Scientist: The target is a DUF960 domain-containing protein from Peptostreptococcaceae, possibly just one domain of it, and the binder is a nanobody.

Target sequence: MFTNERYLTREVADQVPISIQILMWDLVEKLEEKDYLQIFELTPKESGIVEIVHKQENPETTSKYKIKNTEIKNKMKLYIIDNGEYSTLMFSHEF

Starting nanobody, numbered sequentially along the chain: QVQLQESGGGLVQAGGSLRLSCKASGIISKHSVMTWYRQAPGKERELVALILRKGHPFTVDSVKGRFTISRDNVQNTVYLEMNNLKPEDTAVYYCNAYDLPSGEDYWGQGTQVTVSS

What does the site look like?

Colleague: It combines a strand carrying R6, Y7 and L8 with a helical surface that includes hydrophobic I18, I22 and W25 and charged R10 and D26. The nanobody's T59 and D61 pair with that strand through backbone hydrogen bonds, and its E46 forms a salt bridge with target R10. All structures and binding outcomes here are computational estimates, and none has been measured.

Scientist: The first round is L52H, in the binder's CDR2, where leucine rests against target I22. What happens?

Colleague: Predicted binding is much weaker, so leucine stays. Histidine still touches I22, so the contacts don't explain the loss. Its polar ring may be a poorer partner for that hydrophobic side chain.

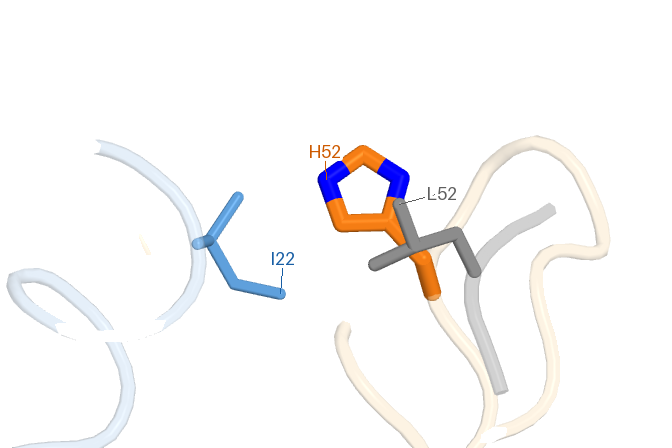
L52H beside target I22, with the old side chain gray, the new one orange and target residues blue. Each close-up shows one of several predicted models, with close polar atoms joined by dashes; only those that persist from model to model count as bonds in the text.

Scientist: What about L52R, replacing the same leucine next to I22?

Colleague: Predicted binding is stronger, and L52R enters the working design. Arginine keeps the I22 contact and adds a salt bridge to target D26. Its long hydrocarbon stem probably stands in for leucine while its tip reaches the acid. Nearby, binder V33 gains contact with I22 as F58 loses it.

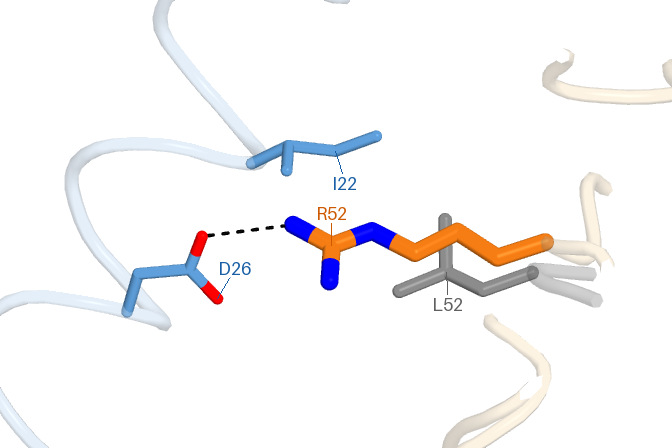
L52R with target I22 and D26.

Scientist: Also in CDR2, F58 lies against target R6 and W25. How does F58R fare?

Colleague: It is expected to hurt badly and is dropped. The variant cannot be placed on the target with confidence, so its contacts are unknown. Repulsion between the new arginine and target R6 is a plausible cause.

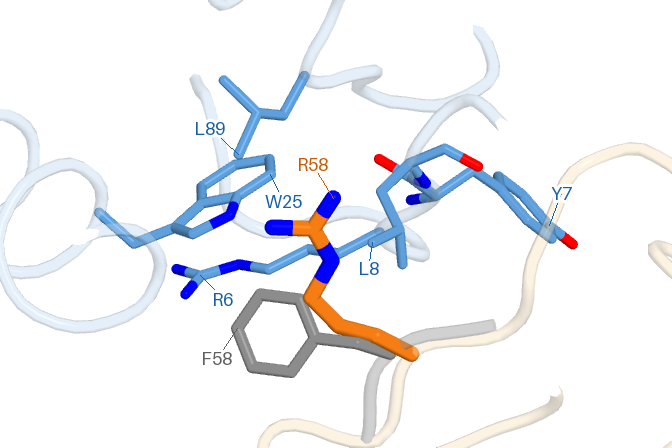
F58R laid onto the earlier design's pose, with target R6, Y7, L8, W25 and L89.

Scientist: Its neighbour T59 touches target Y7 and pairs with the backbone of R6 and L8. What does T59D do?

Colleague: Predicted binding is far weaker, so threonine remains. Aspartate preserves those contacts, but binder V33 and L100 lose target I22 while F58 regains it. A negative charge may be costly beside Y7, where it would be partly shielded from water, and may shift the fit.

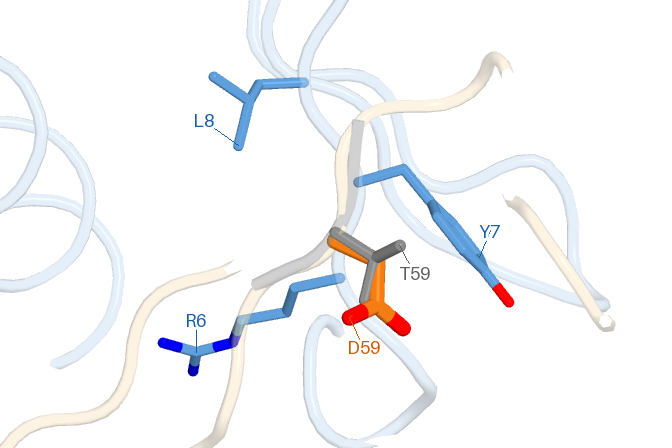
T59D with target R6, Y7 and L8.

Scientist: Suppose F58, against target R6 and W25, becomes glutamine: F58Q?

Colleague: That is expected to help, and it joins L52R in the working design. Glutamine keeps both contacts and hydrogen bonds to target Q21 and W25, although binder S62 loses its hydrogen bond to R10. A slimmer, uncharged side chain seems to suit this spot better than the ring.

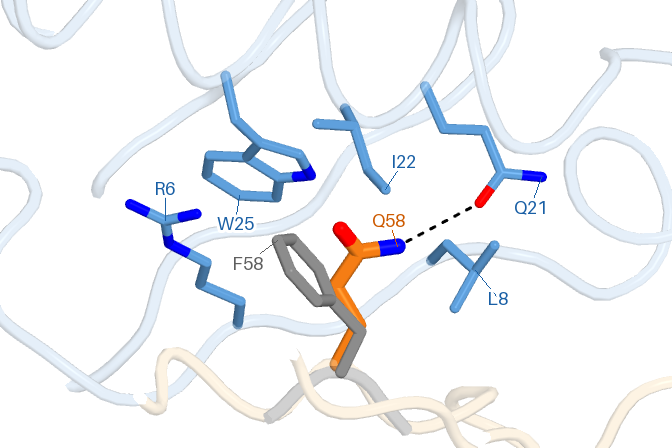
F58Q with target R6, L8, Q21, I22 and W25.

Scientist: In CDR1, V33 now touches target I22. What comes of V33I?

Colleague: Much weaker predicted binding, so valine is kept. Isoleucine only grazes target E94, outside the original site, and binder E46 and L47 lose their contacts with R10. The modelled nanobody appears to have moved, perhaps because there is no room for the extra carbon.

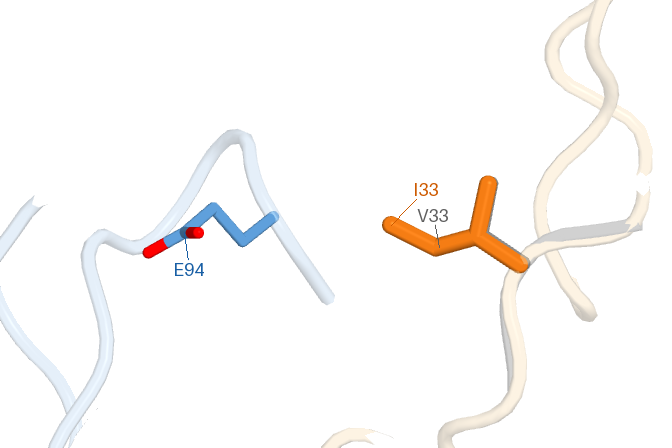
V33I with target E94, the old binder laid onto the new pose.

Scientist: In CDR3, L100 sits against target S19 and I22. And L100H?

Colleague: This substitution is expected to hurt greatly and is set aside. No reliable arrangement of the complex emerges. One inference is that a polar ring cannot replace leucine's hydrophobic cover over I22.

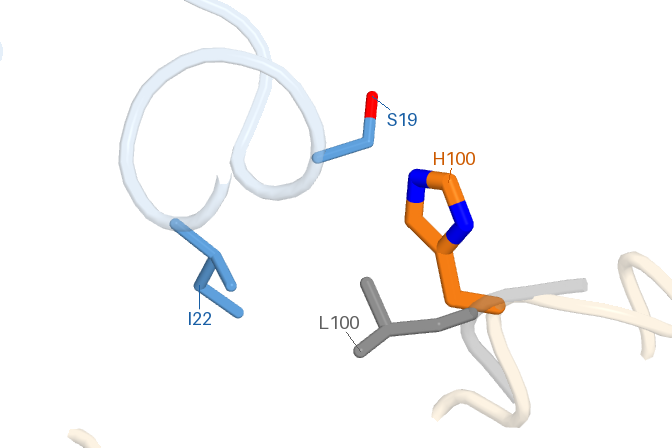
L100H laid onto the earlier design's pose, with target S19 and I22.

Scientist: Binder R52 touches target I22 and forms the salt bridge with D26. What does R52S change?

Colleague: Predicted binding is weaker, and arginine stays. Serine only brushes I22 and has no salt bridge. Binder L100 also loses I22, though V33 gains target I18 and Q58 gains L8. Arginine's reach and charge probably both matter.

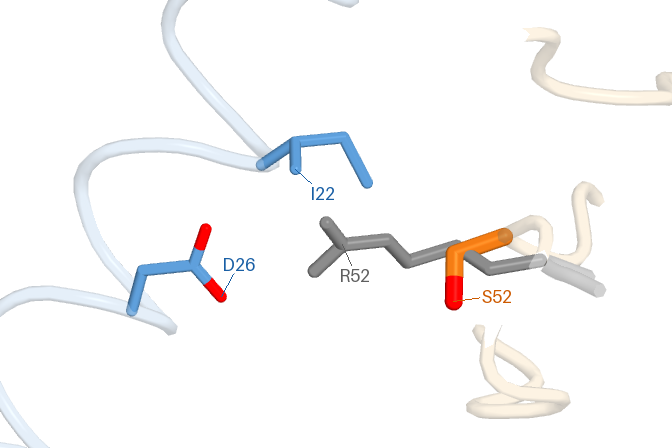
R52S with target I22 and D26.

Scientist: How about T59V, where threonine lies along the target strand from R6 to L8?

Colleague: Predicted binding is about the same, so the working design keeps threonine. Valine makes the same backbone bonds and Y7 contact, suggesting that the threonine hydroxyl contributes little.

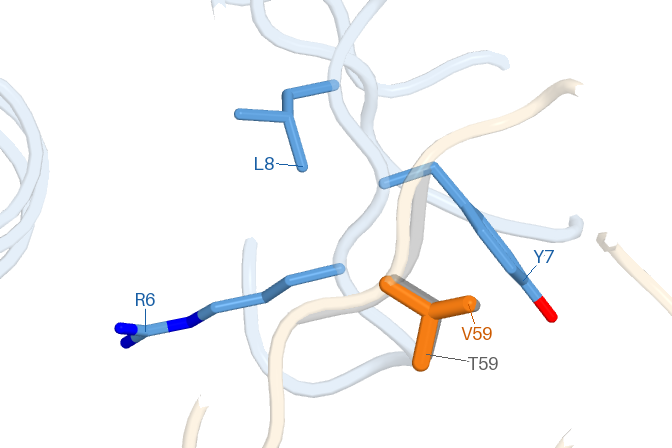
T59V with target R6, Y7 and L8.

Scientist: L50 in CDR2 is in contact with target I18. What is the result of L50R?

Colleague: Predicted binding is far weaker, and leucine is retained. The variant's placement is too uncertain to read contacts from. Arginine may be burying a charge against hydrophobic I18, whereas at position 52 it has an acid to pair with.

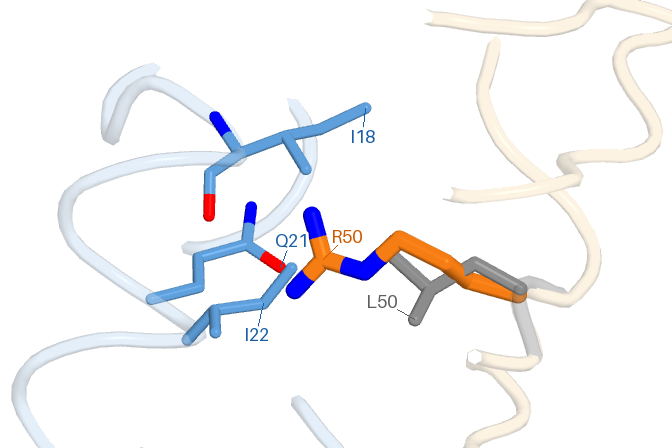
L50R laid onto the earlier design's pose, with target I18, Q21 and I22.

Scientist: Binder Q58 touches target R6 and W25 and hydrogen bonds to Q21 and W25. What happens with Q58V?

Colleague: Predicted binding is stronger, so the working design now carries R52 and V58. Valine gives up the hydrogen bonds but nestles against target Y7 and L8 as well as R6 and W25. A compact, branched side chain probably fits closer to the strand, and may favor the extended backbone needed for pairing. Hydrogen bonds can be worth less than they look, since polar groups must shed water to form them.

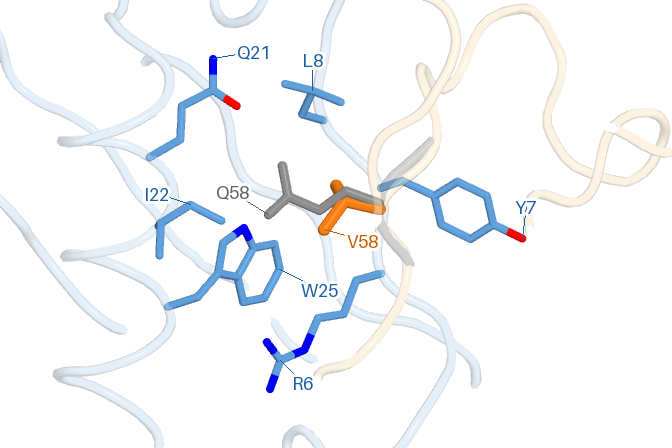
Q58V with target R6, Y7, L8, Q21, I22 and W25.

Scientist: In that design, T59 still pairs with target R6 and L8 and touches Y7. What about T59S?

Colleague: There is little change in predicted binding, and it is not adopted. Serine holds the same contacts, although binder L100 loses target I22. The threonine methyl group appears dispensable too.

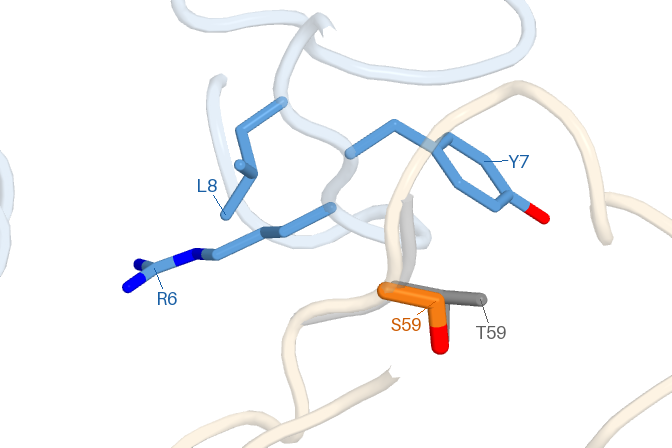
T59S with target R6, Y7 and L8.

Scientist: V58 meets target R6, Y7, L8 and W25. How does V58T compare?

Colleague: It is expected neither to help nor to hurt, so valine stays. Threonine keeps the strand contacts but loses W25, and binder K64 loses a hydrogen bond to target Y86. Sharing valine's branched shape may be enough here.

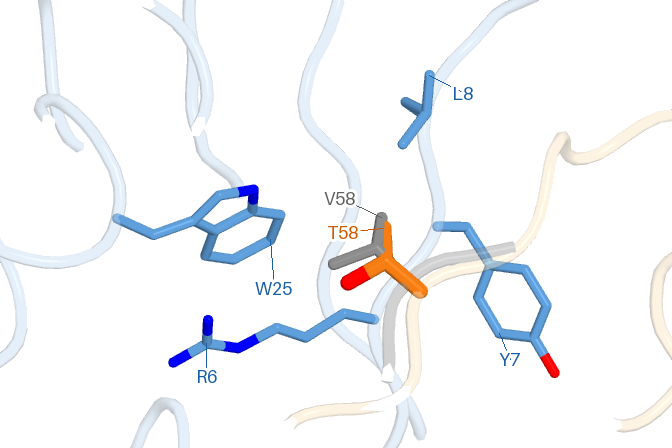
V58T with target R6, Y7, L8 and W25.

Scientist: T59Y puts a ring where threonine touches target Y7 and pairs with R6 and L8. What follows?

Colleague: Predicted binding is essentially level, and the working design is unchanged. Tyrosine retains those interactions, while binder L47, H56 and V60 lose contacts with target A13, R6 and L8, respectively. Tolerance of such different sizes suggests that position 59 works mainly through its backbone, provided the side chain is uncharged.

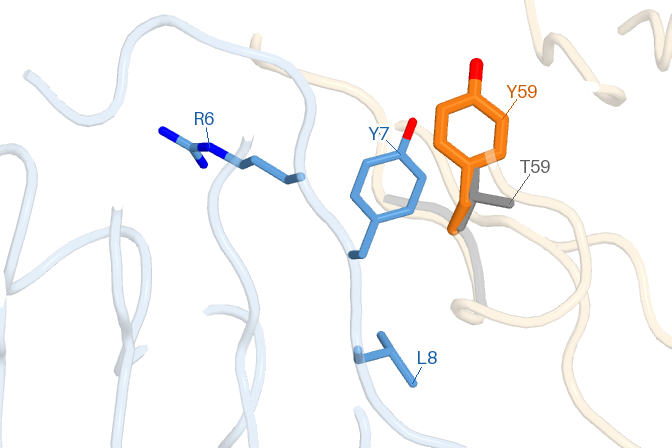
T59Y with target R6, Y7 and L8.

Scientist: Binder V33 now rests on both I18 and I22 of the target. What does V33P do?

Colleague: It leaves predicted binding much as it is, so valine remains. Proline touches both isoleucines, and binder Y98 gains I18, while L47, V60 and L100 lose contacts with target I18, L8 and I22, respectively. Being small and nonpolar, proline can presumably fill the same space.

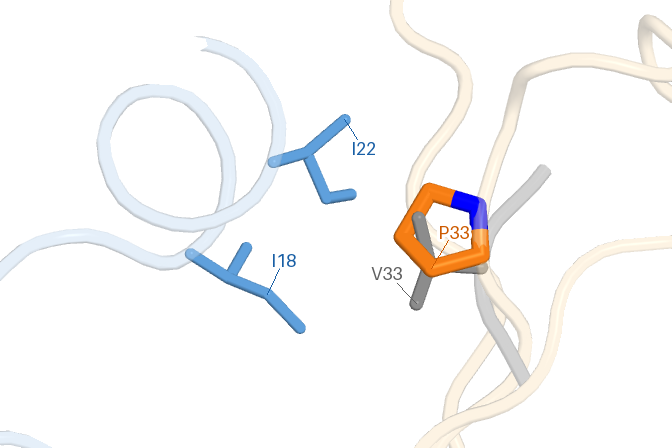
V33P with target I18 and I22.

Scientist: And V58I, at the valine touching target R6, Y7, L8 and W25?

Colleague: Predicted binding is similar, and the substitution is not carried forward. Isoleucine keeps all of these except L8. Position 58 seems to accept an extra carbon more readily than position 33 does.

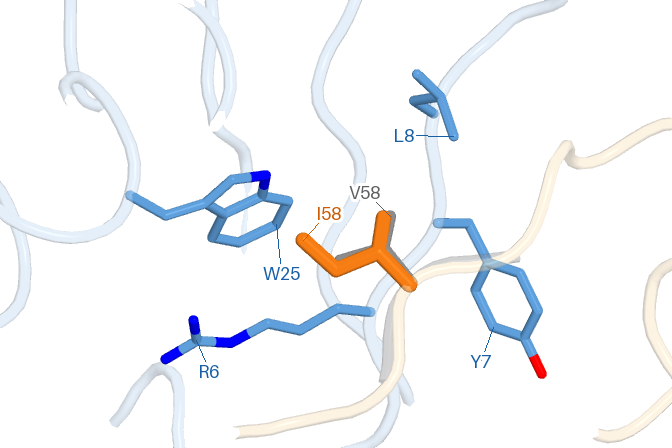
V58I with target R6, Y7, L8 and W25.

Scientist: What about V33T, replacing the valine against target I18 and I22?

Colleague: That is expected to hurt severely, so valine stays. Threonine keeps I22 but loses I18. Binder L47 gains target L8, and R52 gains a salt bridge to E29 but approaches positively charged R6. Since threonine is about valine's size, the likely trouble is a hydroxyl on a hydrophobic patch, which may shift the interface.

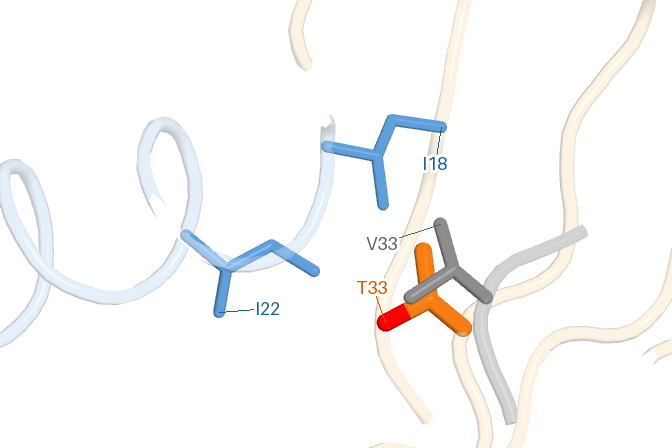
V33T with target I18 and I22.

Scientist: Which design comes out best overall?

Colleague: The one carrying L52R/F58V relative to the start. Its predicted binding is much stronger than the starting nanobody's, and its interface is modelled with confidence.

Final sequence: QVQLQESGGGLVQAGGSLRLSCKASGIISKHSVMTWYRQAPGKERELVALIRRKGHPVTVDSVKGRFTISRDNVQNTVYLEMNNLKPEDTAVYYCNAYDLPSGEDYWGQGTQVTVSS

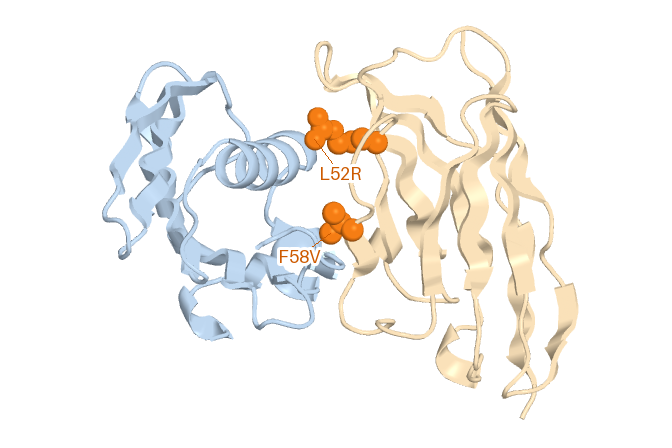
The whole final complex, with the target pale blue, the binder pale orange and the side chains changed by L52R/F58V as orange spheres.

Scientist: So what does this target want from a binder?

Colleague: The predictions favor backbone pairing with its strand, together with hydrophobic cover over its I18 and I22. Binder T59 and D61 supply the pairing, and position 59 accepts valine, serine or tyrosine too. Position 58 does best with a compact side chain branched near the backbone, whether valine, threonine or isoleucine.

Over the helix, they favor a small nonpolar residue, valine or proline, at binder position 33, and arginine at 52 to span target I22 and D26. Leucine is preferred at 50 and 100, though each faces only one alternative. The framework contributes as well, with E46, L47 and V60 around target R10 and K64 against Y7 and Y86, but no round tests those positions.

The predicted liabilities in the binder are arginine at 50 or 58, aspartate at 59, histidine at 52 or 100, shortening 52 to serine, and added bulk or polarity at 33.